User: The target is an SH3 domain-containing protein from Streptomyces, possibly just one domain of it.

Target sequence: MRKRTAVLSAFGAAVVALSVPTSAQAATWTPTKATQHAEIRECYRASCASTGVIFPEMPVWWSHYAYNSVGNKWYYVKNDNGNTGWVYCKNLTAGC

Starting nanobody, numbered sequentially along the chain: EVQLVESGGGLVQAGGSLRLSCVASGITLSKSPNAWYRQPPGNERDWVATIYKTKTYYADSVKGRFTVSRDNAKNTLYLQMNSLEPEDTATYYCWDYSNNIWGQGTLVTVSS

Predicted structure:
Amino acid sequence: MRKRTAVLSAFGAAVVALSVPTSAQAATWTPTKATQHAEIRECYRASCASTGVIFPEMPVWWSHYAYNSVGNKWYYVKNDNGNTGWVYCKNLTAGC
Amino acid sequence: EVQLVESGGGLVQAGGSLRLSCVASGITLSKSPNAWYRQPPGNERDWVATIYKTKTYYADSVKGRFTVSRDNAKNTLYLQMNSLEPEDTATYYCWDYSNNIWGQGTLVTVSS
Repeated sequence: MRKRTAVLSAFGAAVVALSVPTSAQAATWTPTKATQHAEIRECYRASCASTGVIFPEMPVWWSHYAYNSVGNKWYYVKNDNGNTGWVYCKNLTAGC
Repeated sequence: EVQLVESGGGLVQAGGSLRLSCVASGITLSKSPNAWYRQPPGNERDWVATIYKTKTYYADSVKGRFTVSRDNAKNTLYLQMNSLEPEDTATYYCWDYSNNIWGQGTLVTVSS
């Protein structure tokens, strides 16, 4: 008959306390600028819904990029208002 | 309470002019970029014009016809629309970037 359930629970609790989540990897955000007004898109197509905007004179950063199915380069950006998403490469000075 | 209230929409003949107003309360428009958007019937909302500090920006379709301005003492954003075309028919919305707040919209109908 198992009678040391409290012992396993105590070790389990200690393990849970020591299982602090691994460090979150901070995204590397590179400063850039908008070349014109553009919508931040939820995916890397112009038809995707807007999640925010960028425009000249406002801070913008990018972290990574992708190419869509037709070969167009899109950057994953953030603005200084907490919006994130995809912007077509011609709309950033980071370029294509 | 924070709100933006548009006014000045209506029915106008092609070639005519309208001035839209957007009065803000609970926020200070001059601390943020402010914009006009429009939503044509059955279509997505499109950007029209933005003002930030002393600079203005316009969609290609309205350049030279529309002027965005702001009266900081009245906390009011304006859109002067000249040489109106039937394609300008839409509900016009004002927008504040920093608070991400939209107004209720004002309908502009341009008849040919």

Reply: Every structure and every statement about binding here comes from computation, not from experimental measurement.

User: What do T54R and S98R do to the nanobody?

Reply: Together they rank better, and both are carried forward. In CDR3, S98 only grazes the target's N81, whereas R98 forms a salt bridge with the target's D80 and hydrogen bonds to N81. Position 54 in CDR2 makes no lasting contact before or after. Pairing a long, positive side chain with an aspartate is the likelier source of the gain, though this candidate doesn't separate the mutations.

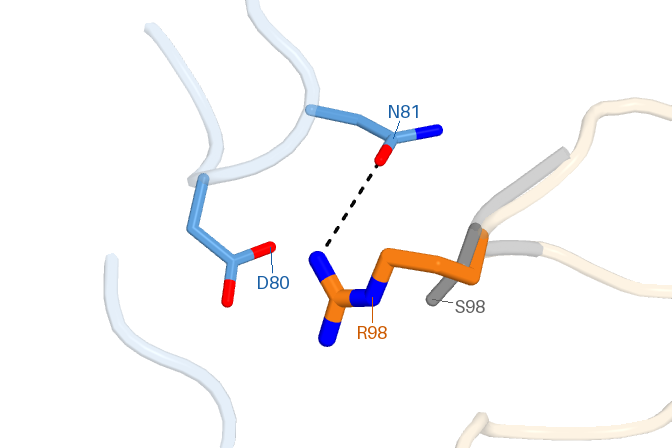
S98R beside the target's D80 and N81, with the old side chain gray, the new one orange and target residues blue. Here and below, any dashes link polar atoms that lie close in one sampled model; the discussion ignores those that don't recur across predictions.

User: What about T50V in CDR2?

Reply: It is expected to enhance affinity and joins the best design so far. Both residues lie against the target's F55, but valine swaps a hydroxyl for a methyl, which probably suits the nonpolar ring. The binder's framework residue W47 now reaches F55 too, while its P33 and Y97 ease away from that ring and its K55 leaves the target's E57.

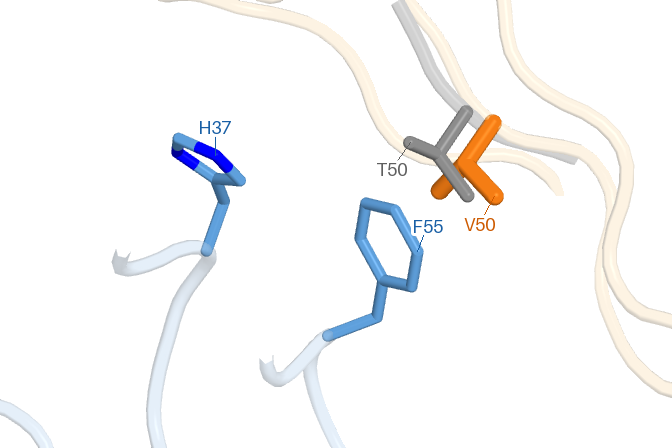
T50V with the target's H37 and F55.

User: And V50I?

Reply: That is a large predicted loss, so valine stays. Isoleucine keeps the contact with the target's F55 and adds one with H37. However, the binder's W47 and W95 both lose F55, and new contacts from its P33, W47 and K55 don't compensate. The extra carbon may crowd the tryptophans off the ring.

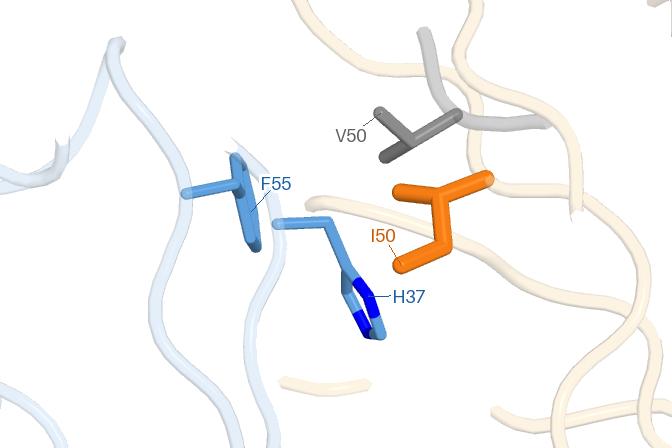
V50I with the target's H37 and F55.

User: How does Y97I in CDR3 fare?

Reply: It ranks far worse. The binder's Y97 rests against the target's V53, M58 and the N79 to N81 stretch, and hydrogen bonds to N79, D80 and N81. With isoleucine, no reliable binding arrangement emerges. A purely hydrophobic side chain presumably can't replace a broad ring tipped with a hydroxyl.

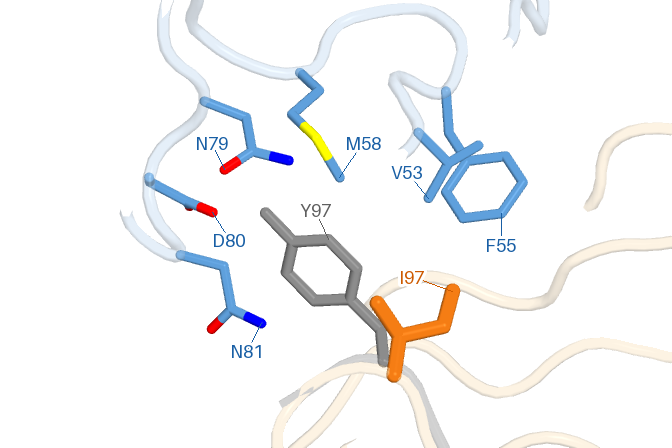
Y97I laid onto the earlier design's pose, among the target's V53, F55, M58, N79, D80 and N81.

User: What happens with Y97T?

Reply: Predicted affinity falls sharply, and the nanobody's placement is uncertain. Threonine has a hydroxyl but holds it close to the backbone, probably too close to span the target's V53, M58 and N79 to N81 as tyrosine does.

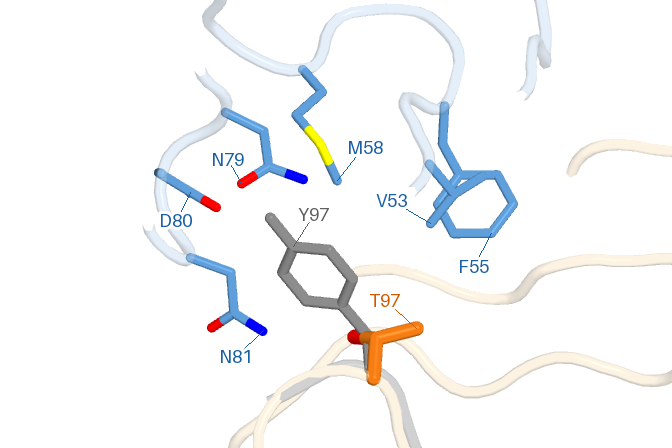
Y97T laid onto the earlier design's pose, near the target's V53, M58 and N79 to N81.

User: Suppose P33V, Y57N and Y97Q come together?

Reply: The candidate ranks far below the best design so far. Beforehand, the binder's P33 in CDR1 brushes the target's F55 and M58, Y57 in CDR2 leans on P56, and Y97 holds its hydrogen-bond network. Afterwards there is no trustworthy complex to inspect. Losing Y97 could be enough, but the blame can't be divided.

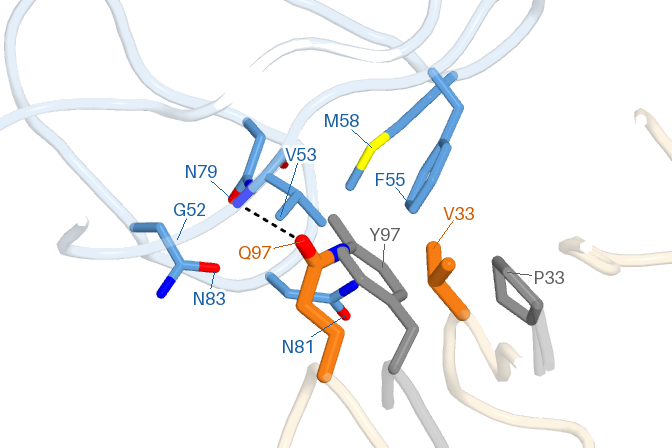
Y97Q and P33V, with target residues including V53, F55, M58, N79 and N81.

User: What about Y97K with R98S?

Reply: This pair is expected to reduce affinity greatly, and it yields no dependable docking. It removes both the tyrosine ring and the arginine that pairs with the target's D80. Lysine offers a positive charge one position over, but that apparently doesn't make up for them.

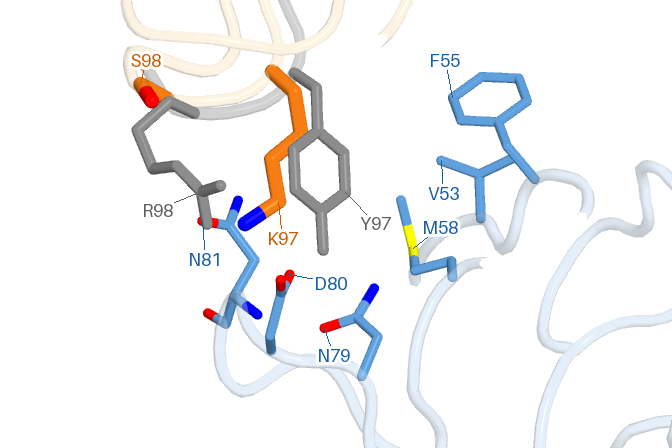
Y97K and R98S laid onto the earlier design's pose, near the target's V53, M58, D80 and N81.

User: And V50T, Y97N and R98T?

Reply: They rank far worse, with the binding geometry unresolved. Position 50 returns to the less favored threonine beside the target's F55, while short polar residues replace the CDR3 side chains that engage D80 and N81. Any of these mutations could contribute.

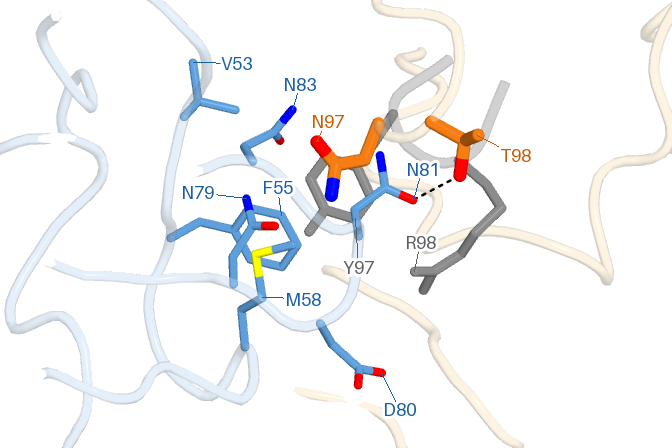
Y97N and R98T, with target residues including V53, M58, N79, D80 and N81.

User: What does R98S do alone?

Reply: It brings a large predicted loss. Serine merely skims the target's N81, so the hydrogen bond there and the salt bridge to D80 disappear. The binder's Y97 also stops resting against N79, while its P33 gains contact with M58. This isolates R98 as important, probably for its charge and reach, and it stays.

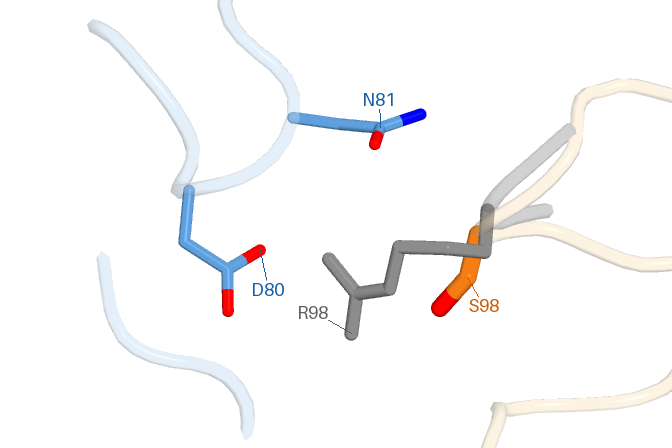
R98S beside the target's D80 and N81.

User: How about Y52F, Y57Q and Y97R?

Reply: The result is a far worse ranking, without a credible bound structure. In the best design so far, the binder's Y52 in CDR2 touches the target's M58, Y57 meets P56, and Y97 spans V53 to N81. The mutations strip a hydroxyl from the first and the ring from the others, and their effects can't be separated.

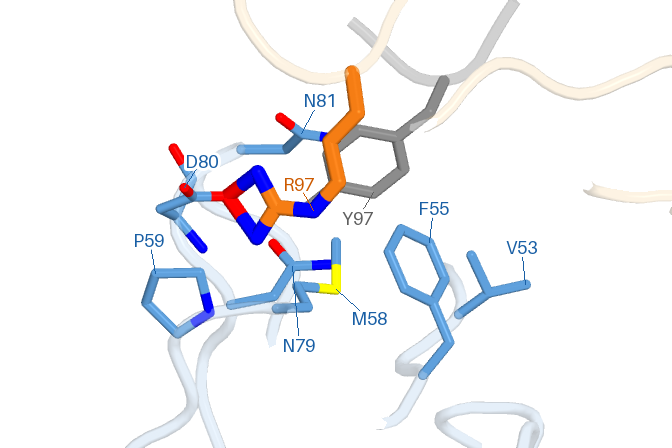
Y97R, with target residues including V53, M58, N79, D80 and N81.

User: What does V50L give?

Reply: A predicted loss, though milder than with isoleucine. Leucine still touches the target's F55, but the binder's W47 and W95 again lose it, despite added contacts from its P33, Y37 and K55. Valine remains, seemingly because it is nonpolar yet leaves room for both tryptophans.

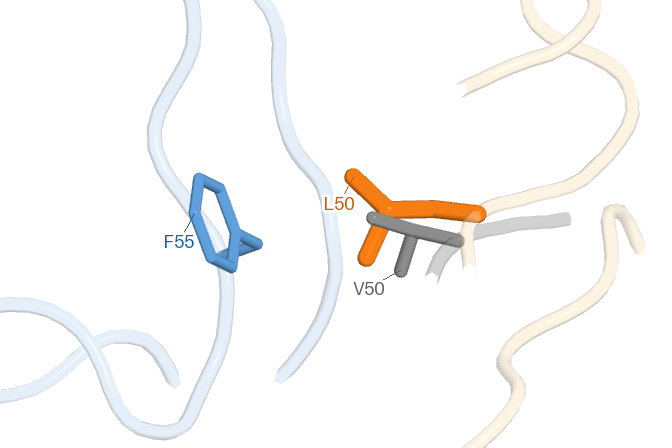
V50L beside the target's F55.

User: What about K55G, Y57F and N99K?

Reply: This candidate ranks better and becomes the best design so far. Y57 touches the target's P56, and F57 lies against both P56 and E57. Binder positions 55 and 99 have no persistent contact before or after. The binder's Y52 now meets the target's F55 and hydrogen bonds to the backbone of P56 and M58, while its Y37 loses a hydrogen bond to E39 and its Y97 sits less closely against N79. Glycine's flexibility may let CDR2 settle differently, but no single mutation can take the credit.

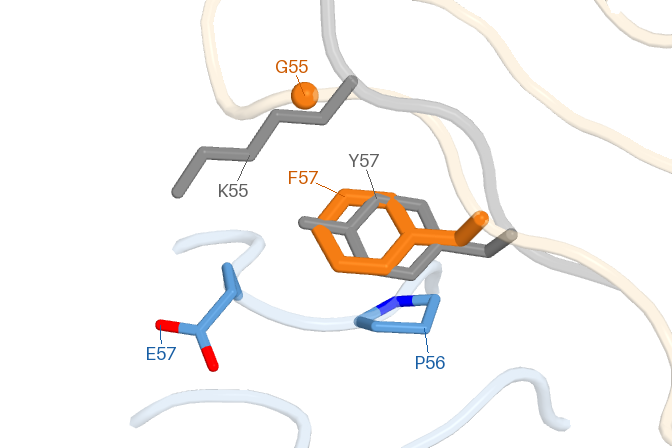
Y57F and K55G with the target's P56 and E57.

User: How does Y97G compare?

Reply: It is expected to reduce affinity substantially. Glycine keeps only a backbone hydrogen bond to the target's N81, giving up V53, M58 and the other hydrogen bonds. The binder's R98 also loses D80, and its R54 loses E57. New contacts, including a salt bridge from the binder's K53 to D80, don't make up the difference. The tyrosine may therefore help position R98 as well.

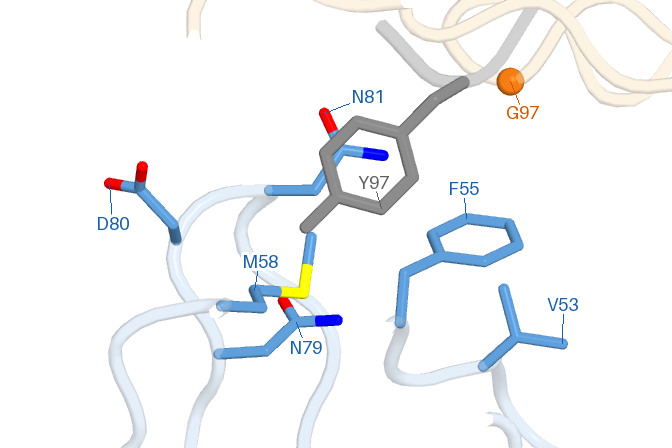
Y97G among the target's V53, F55, M58, N79, D80 and N81.

User: And P33V with W95V?

Reply: They rank worse and are not kept. In CDR3, W95 covers the target's V53 and F55, whereas V95 maintains contact with neither. P33 only brushes the target's M58, and V33 reaches F55, as does the binder's A35. Meanwhile its Y97 loses hydrogen bonds to D80 and the N81 backbone. Removing the large ring plausibly loosens CDR3, although the pairing leaves that unproven.

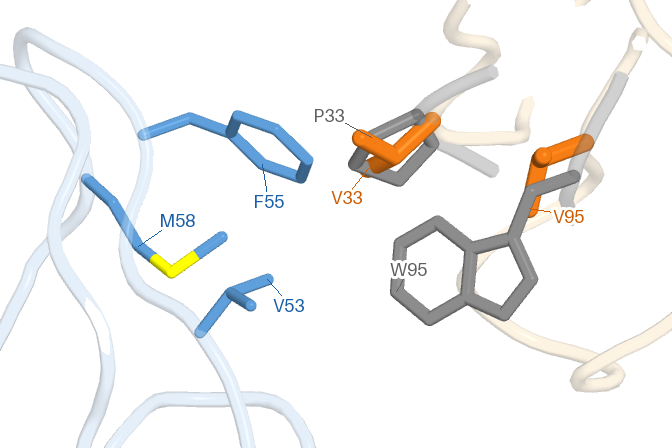
P33V and W95V with the target's V53, F55 and M58.

User: What do Y52I, F57Y and R98K do?

Reply: Together they produce a large predicted loss. I52 touches the target's E57 but gives up tyrosine's contact with F55 and its hydrogen bonds to the P56 and M58 backbone. Y57 keeps P56 and hydrogen bonds to E57 instead of lying against it. K98, though still positive, only grazes D80 and N81, and the binder's R54 loses the target's P59. Positions 52 and 98 look the likeliest causes.

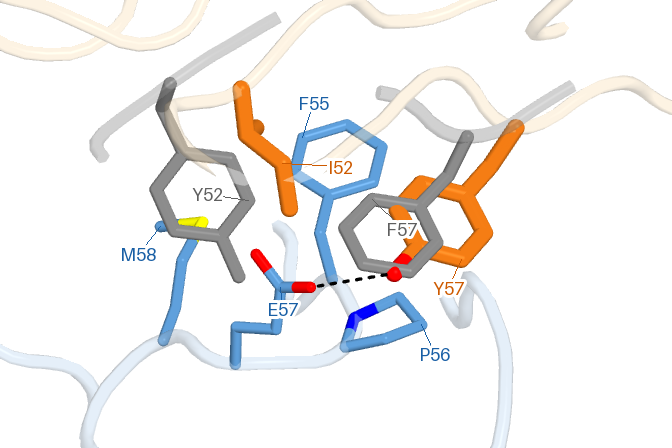
Y52I and F57Y with the target's F55, P56, E57 and M58.

User: What about V50T and R98N?

Reply: The ranking drops steeply, and the predictions can't place the nanobody with confidence. Threonine puts a hydroxyl back beside the target's F55, and neutral asparagine can't form arginine's salt bridge with D80. Both undo features that earlier candidates favor.

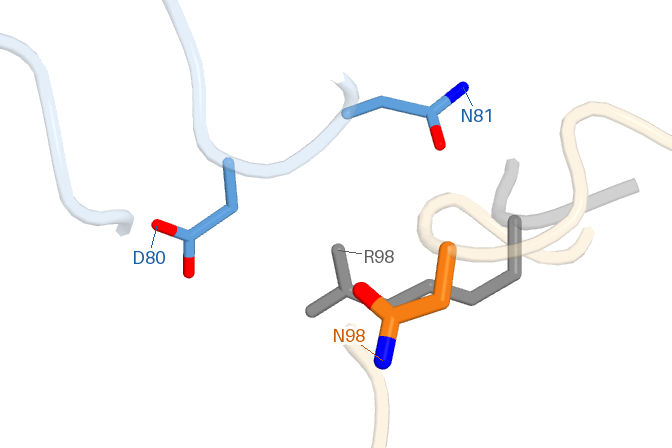
R98N beside the target's D80 and N81.

User: And F57V with R98Q?

Reply: These are expected to cost a great deal of affinity, and no convincing complex forms. Valine offers less surface than phenylalanine to the target's P56 and E57, and glutamine lacks the charge to pair with D80. How much each matters is unclear.

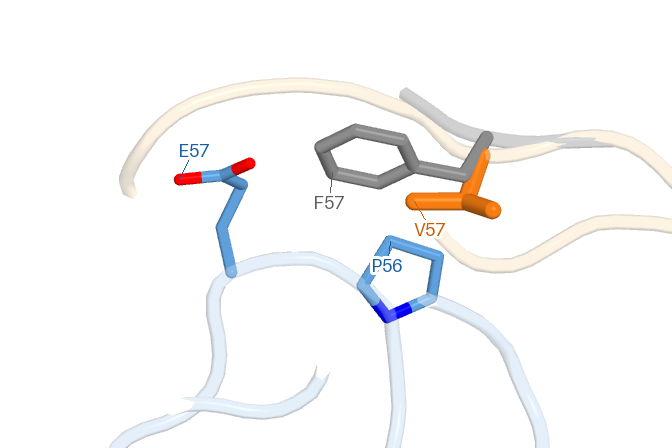
F57V laid onto the earlier design's pose, beside the target's P56 and E57.

User: Which design is best overall?

Reply: The one carrying T50V, T54R, K55G, Y57F, S98R and N99K. It ranks far better than the start, and its interface is predicted with confidence.

Its sequence is: EVQLVESGGGLVQAGGSLRLSCVASGITLSKSPNAWYRQPPGNERDWVAVIYKRGTFYADSVKGRFTVSRDNAKNTLYLQMNSLEPEDTATYYCWDYRKNIWGQGTLVTVSS

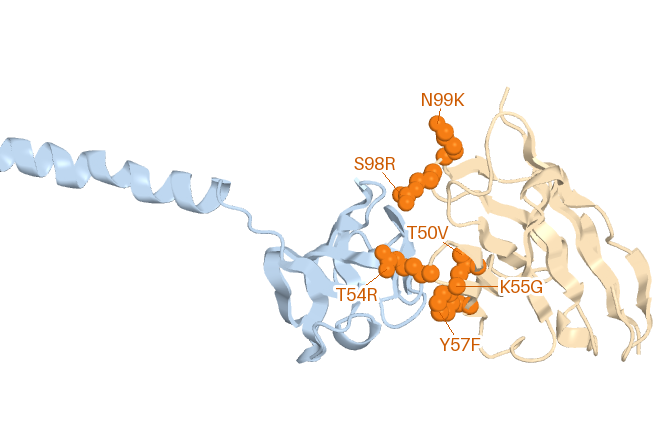
The whole final complex, with the target pale blue, the binder pale orange and side chains that differ from the start as orange spheres.

User: What does this target want from a binder?

Reply: The predictions favor aromatic cover for its V53, F55 and M58, together with polar partners for its N79 to N81 stretch. Tyrosine at binder position 97 serves both needs, and every candidate replacing it ranks far worse. Arginine is favored at 98 for the salt bridge to the target's D80.

Around the target's F55, they favor a compact, nonpolar valine at binder position 50, accompanied by W47, which also touches H37, and W95, which also covers V53. In CDR2, the best design uses Y52 to hydrogen bond to the target's P56 and M58 backbone, F57 against P56 and E57, and R54 against E57 and P59, though none of these is tested alone.

The mutations to avoid, by these predictions, are those that remove the tyrosine at 97, shorten or neutralize the arginine at 98, or make position 50 polar or bulkier than valine. Shrinking the rings at 52, 57 or 95 also looks unfavorable, but that evidence comes only from combined mutations.